The target is a DUF357 domain-containing protein. Its site is a helical surface that mixes aromatic, small and polar residues, and the binder is a 121-residue nanobody.

Target sequence: MNETDRIKKDVALFEDSIAELETLSLDGNEEKVVDNAKRYYEDTKYYLKKGDFFTAFGCINYAHGLVDGLKSTSNIIQTIKMDKR

Starting nanobody: QVQLVETGGGLVQPGGSLRLSCTASGFTPKNYFMNWVRQAPGKGLEWLSGILSINGGIYYADSVKGRFTISRDNAKNTLYLQMNSLQPDDTAVYFCARLDFLSPGDQRTYWGQGTQVTVSS

Computed backbone of the complex, before any changes:
């Protein structure tokens, strides 16, 4: 799997992670974090088109980190676990 | 003042091992996306590995997965790259890099000066 395919996989995983969050009621601060993560996700696609795989990979992993951080420090973790039953 | 200094490069025979070090000053490496990148003669930059600040996740390019190991020593502000099973096409200048996410659309990279690794019989 080359770097392009690696980044596309991370993009798809981010899309899944966001879709999971969009099934929940988020507060205003949580929505701002999600919006910021989505902006880095868009940057990932931009840098991927430019062939700047270093920056693209950094951006998508930062976007994942923002969402993962949000999930680990809020009620979202408990809500997600309850919804998966 | 952000500074990154790579050391540990040199000449090694095929199949050999080296450990590179990147000593950071002016910042705390655990708080940033820290990376190893290389540039072979006449070629572009190739990303090798990185450690994310937010979740501590560790990632490798397929070309080095299983042979290279990234790590850091937070007490020494030092990033490492353990390189095993080296082959001639691993010959390159190796850079330590910090990628900052200032805002969407505004990413900046800080580079060290690099350390030469030469794999030859």

All structures and outcomes here are computed predictions, not measurements. Numbering runs sequentially along each chain, not by an antibody scheme. Every change is in the binder, and each mutant is built from and compared with the working design, the best so far.

## Mutant 1

Q: Which binds more strongly, L99V/G105R or the working design?

A: The working design is predicted to. In its CDR3, L99 rests on target F54 and the G105 backbone hydrogen-bonds to target D43. The mutant cannot be placed reliably. Valine may fall short or arginine may crowd the loop, but their effects are not separated.

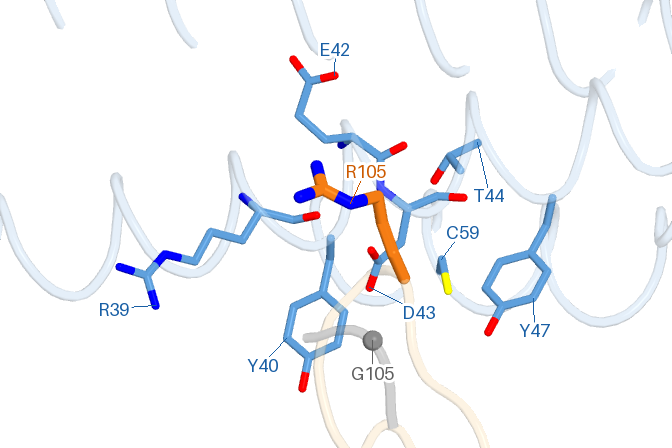
G105R is overlaid on the earlier pose near target Y40, D43 and Y47, with the old side chain gray, the new one orange and target residues blue. Each close-up shows one of several predicted models, with close polar atoms joined by dashes; a bond that most other predictions lack is treated as absent in the text.

## Mutant 2

Q: Does F101T/Q107M improve or worsen binding?

A: It worsens predicted binding. In CDR3, F101 lies against target Y40, G58, C59 and Y62, while Q107 hydrogen-bonds to target D43 and Y47 and touches T55 and C59. The mutant's pose is uncertain, but losing either the ring or the amide could be costly.

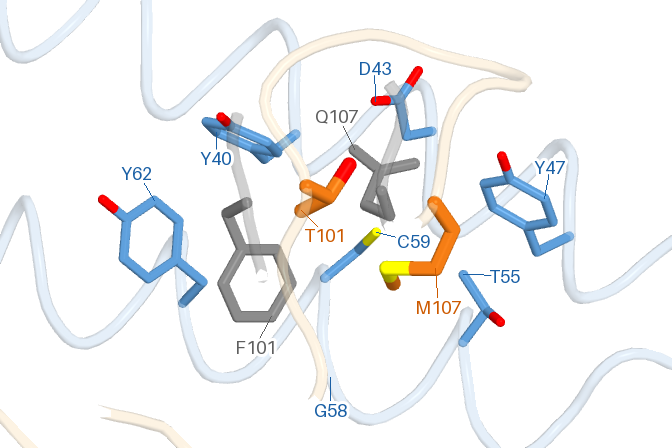
F101T/Q107M is overlaid on the earlier pose beside target Y40, D43, Y47 and Y62.

## Mutant 3

Q: Would Q107N make the complex more or less stable?

A: Less stable, as modelled, and no dependable pose emerges. Asparagine keeps the amide but is one carbon shorter, so it may fail to reach target D43 and Y47 or to cover T55 and C59.

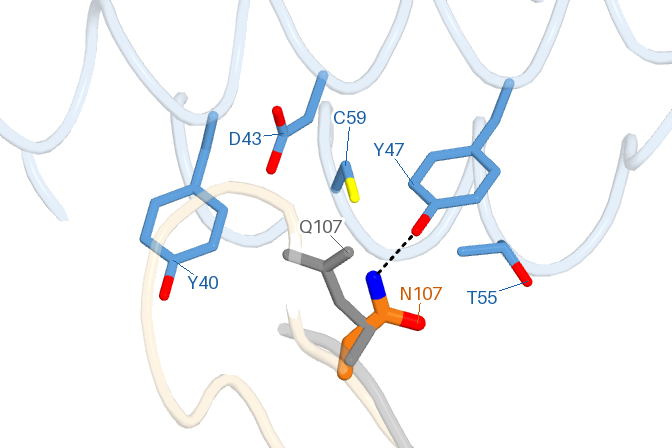
Q107N is shown with target D43, Y47, T55 and C59.

## Mutant 4

Q: Is M34S worth synthesizing for tighter binding?

A: Likely yes, as predicted binding improves. Neither residue at this CDR1 position keeps contact with the target. Elsewhere, binder N31 gains a hydrogen bond and packing with target Y62, binder L52 reaches the same ring, and binder Q107 leaves target T55. The smaller side chain may act indirectly by letting the loops resettle. M34S is kept.

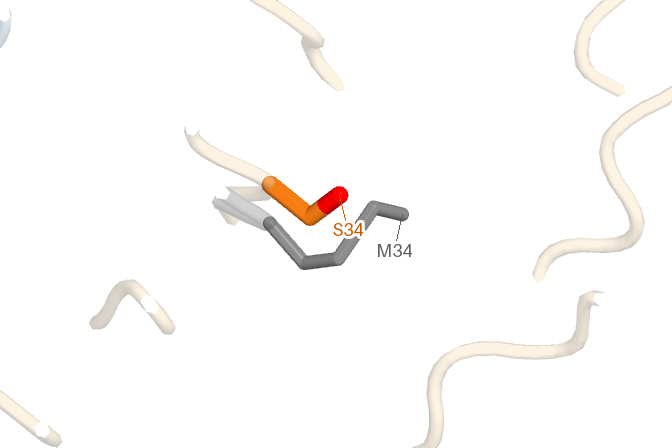
M34S is shown, with no target residue close enough to draw.

## Mutant 5

Q: Is N35H/F101G good or bad for binding?

A: Bad, with a large predicted loss and no trustworthy pose. Binder N35 in CDR1 normally meets target F54, where histidine may be too bulky. Glycine removes the ring spanning target Y40, G58, C59 and Y62 and may loosen CDR3. Either change could be responsible.

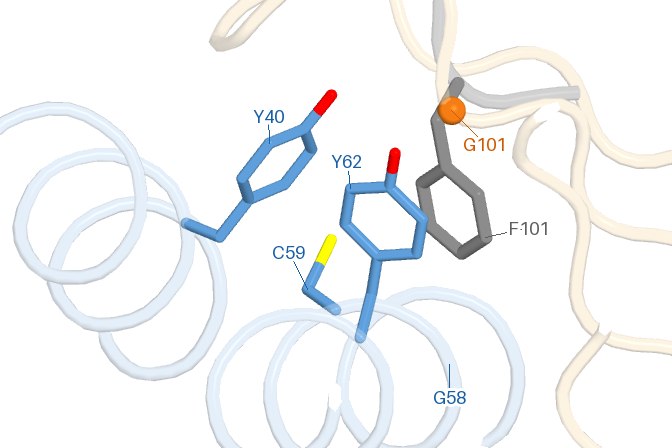
F101G is shown with target Y40, G58, C59 and Y62.

## Mutant 6

Q: Is binding preserved, improved or reduced after D106N?

A: Preserved, by prediction. Neither side chain at this CDR3 position steadily touches the target, which may be why removing the charge matters little. The change is not kept.

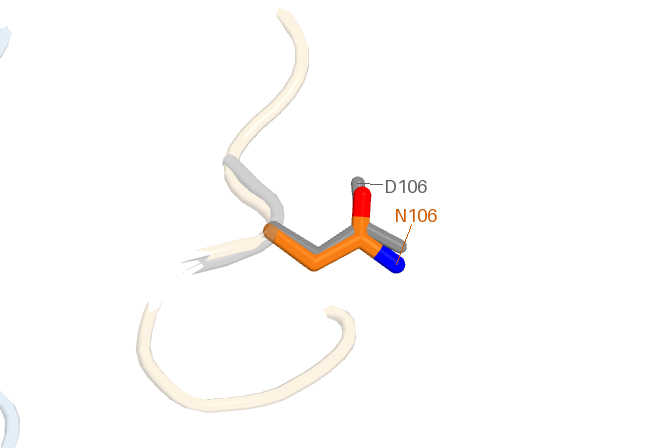
D106N is shown, with no target residue in drawing range.

## Mutant 7

Q: How does A97S/L99F rank against the working design?

A: The working design is expected to bind far more strongly. Its A97 and L99 both touch target F54, and L99 also meets target T55 and G58. The mutant has no reliable placement. A polar hydroxyl, a bulky ring or both may disturb this close nonpolar fit.

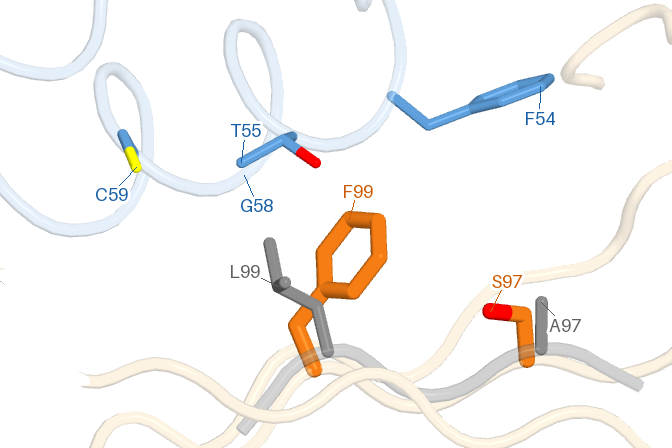
A97S/L99F is shown with target F54, T55, G58 and C59.

## Mutant 8

Q: Does L52M/S103K strengthen or weaken binding?

A: It strengthens predicted binding. In CDR2, M52 retains leucine's contacts with target N61 and Y62 and adds G58, perhaps because its longer, flexible chain reaches the surface that glycine leaves open. Binder residue 103 only grazes target Y40 before and after. This pair alone cannot assign credit, and both changes carry forward.

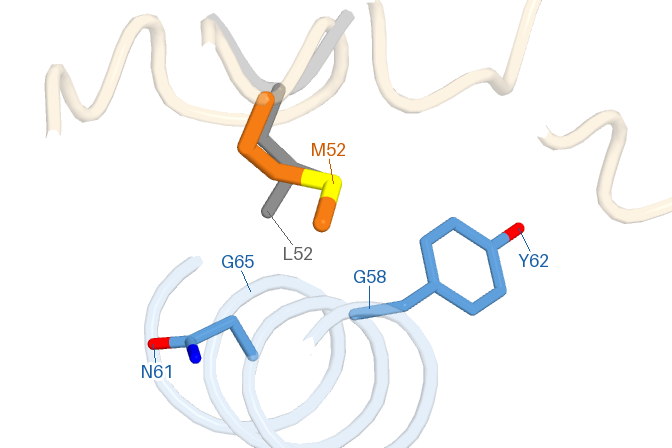
L52M is shown with target G58, N61, Y62 and G65.

## Mutant 9

Q: With L99N, is the complex more or less stable?

A: Far less stable, as computed. Leucine covers target F54, T55 and G58, whereas asparagine retains only F54. A polar amide probably suits this spot poorly, since burying it sheds water without an evident hydrogen bond in return.

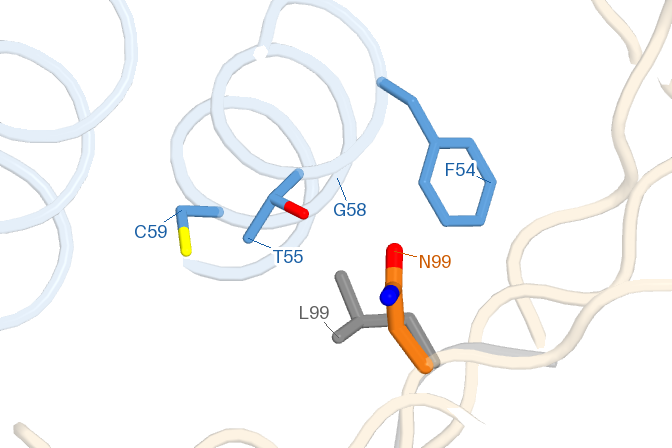
L99N is shown with target F54, T55, G58 and C59.

## Mutant 10

Q: Is P104H/Q107V worth making for tighter binding?

A: Probably not, as predicted binding looks unchanged. Binder P104 rests on target R39 and Y40, while histidine only brushes R39. Binder V107 gives up glutamine's hydrogen bond to target D43, keeps C59 and adds packing on Y47 and T55.

Elsewhere, the binder's L102 and D106 backbones gain hydrogen bonds to target Y40, and its W111 meets target F54. Binder L99 loses target T55, and binder G105 loses target D43. Gains and losses may cancel, and neither change is kept.

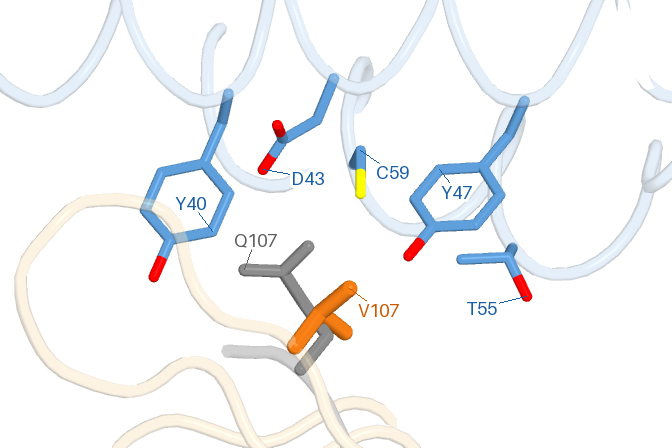
Q107V is shown with target D43, Y47, T55 and C59.

## Mutant 11

Q: Is K103S good or bad for binding?

A: Neither, by prediction. Both residues merely skim target Y40, though binder A97 loses contact with target F54. This reversal suggests that L52M supplies the gain in mutant 8. The working design retains K103.

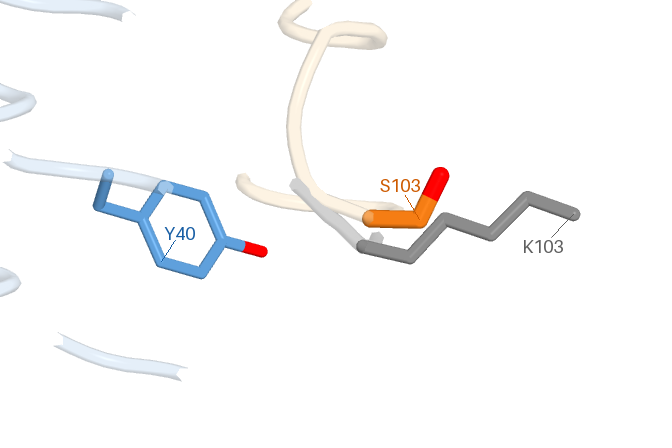
K103S is shown beside target Y40.

## Mutant 12

Q: Does L102P preserve, improve or reduce binding?

A: It preserves modelled binding. Leucine and proline alike hardly reach target Y40, while binder Q107 regains target T55. The loop seems to tolerate proline here, but the working design stays as it is.

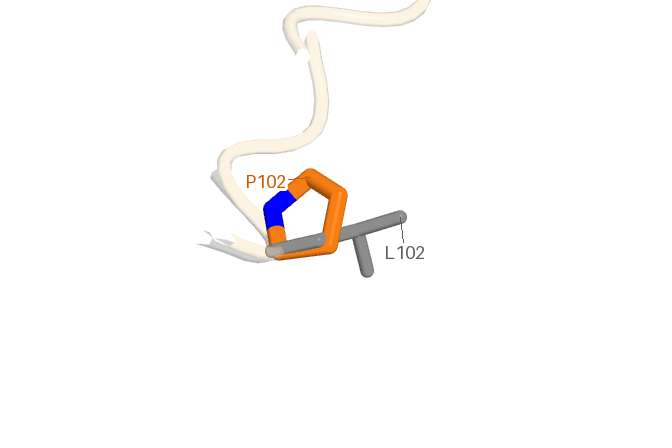
L102P is shown, with no target residue near enough to appear.

## Mutant 13

Q: Which holds the target more tightly, N35L/N55D or the working design?

A: The working design, by a wide predicted margin. Binder L35 scarcely meets target F54, which loses binder A97, L99 and T109 while gaining V37 and W111. In CDR2, residue 55 only brushes target G65 either way. Rearranged packing around F54 may explain the loss, but the added negative charge could also contribute.

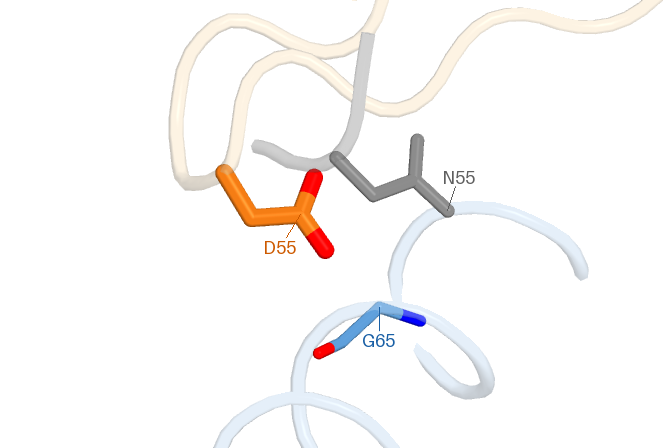
N55D is shown beside target G65.

## Mutant 14

Q: Does M52L/Q107P help or hurt binding?

A: It hurts predicted binding greatly. Binder L52 loses target G58. Binder P107 loses the hydrogen bond to target D43 and lies against Y47, T55 and C59. Valine makes those same contacts in mutant 10, so contacts alone do not explain so large a drop. Proline may strain the backbone, compounding the loss of methionine.

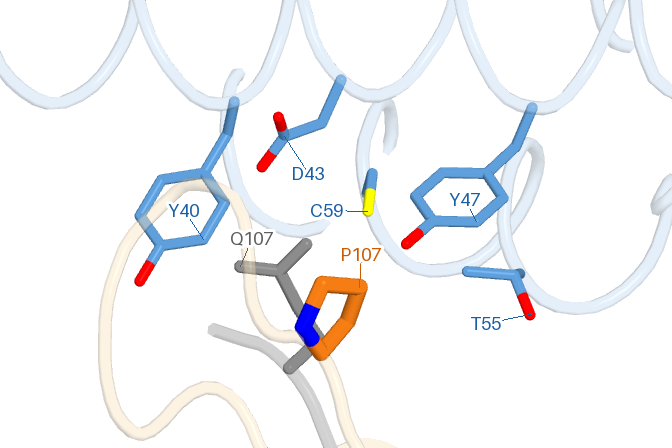
Q107P is shown with target D43, Y47, T55 and C59.

## Mutant 15

Q: Would L102P/Q107I leave the complex more or less stable?

A: More stable, by prediction. Binder I107 gives up the hydrogen bond to target D43 but nestles against Y40, Y47 and T55 as well as C59. Binder residue 102 still only grazes target Y40. The binder's F101 backbone gains a hydrogen bond to that tyrosine and its P104 reaches target N36, while its L99 and T109 lose target G58 and F54, respectively.

Since L102P alone is neutral, isoleucine's broader nonpolar packing is the likelier cause, although the two may cooperate. Both are kept.

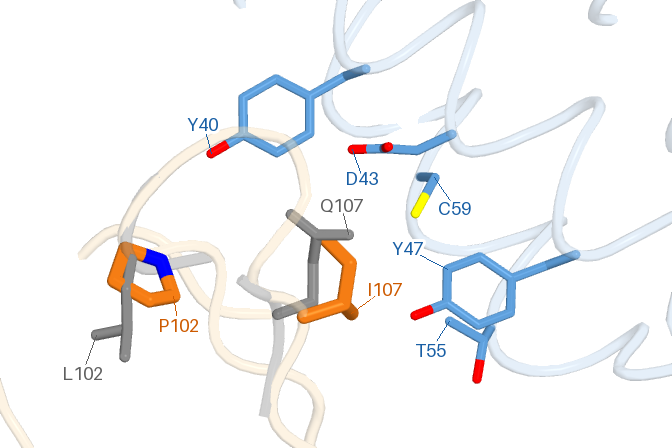
L102P/Q107I is shown with target Y40, Y47, T55 and C59.

## Mutant 16

Q: Does F101Y merit synthesis if the goal is tighter binding?

A: No, it is expected to bind worse. Tyrosine keeps phenylalanine's contacts and adds a hydrogen bond to the target's G58 backbone, while binder P104 loses target N36. Burying the hydroxyl may cost more than the new bond repays.

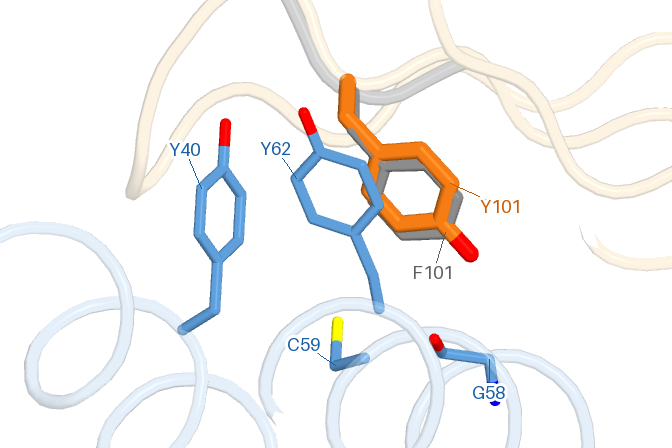
F101Y is shown with target Y40, G58, C59 and Y62.

## The resulting design

The best design carries M34S/L52M/L102P/S103K/Q107I. It is predicted to bind far better than the start, and its interface is modelled with confidence.

Final sequence: QVQLVETGGGLVQPGGSLRLSCTASGFTPKNYFSNWVRQAPGKGLEWLSGIMSINGGIYYADSVKGRFTISRDNAKNTLYLQMNSLQPDDTAVYFCARLDFPKPGDIRTYWGQGTQVTVSS

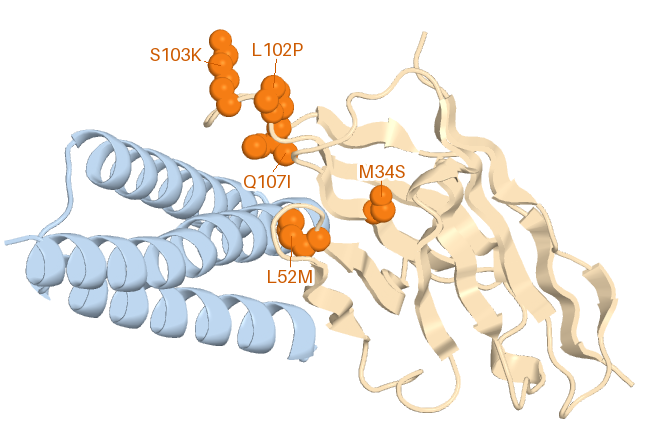
The whole final complex shows the target pale blue, the binder pale orange and side chains that differ from the start as orange spheres.

## What this target wants

The predictions favor closely fitted, largely nonpolar packing around the target's aromatic residues. In the binder, that means leucine at 99 against target F54 and T55, phenylalanine at 101 among target Y40, G58, C59 and Y62, and isoleucine at 107 against target Y40, Y47, T55 and C59. They also favor methionine at 52, beside target N61 and Y62, and serine at 34, which seems to act indirectly.

Binder F33, W47 and Y59 cover target F57, and CDR3 backbone groups hydrogen-bond to target Y40 and D43. Binder N35 and A97 at target F54, along with G105, look worth retaining, though each is changed only in a pair. Binder positions 102, 103 and 106 tolerate the substitutions tried.

The predictions disfavor asparagine at binder 99 or 107 and tyrosine at 101. Paired changes also caution against removing the ring at 101, resizing 99, enlarging 35 or placing proline at 107.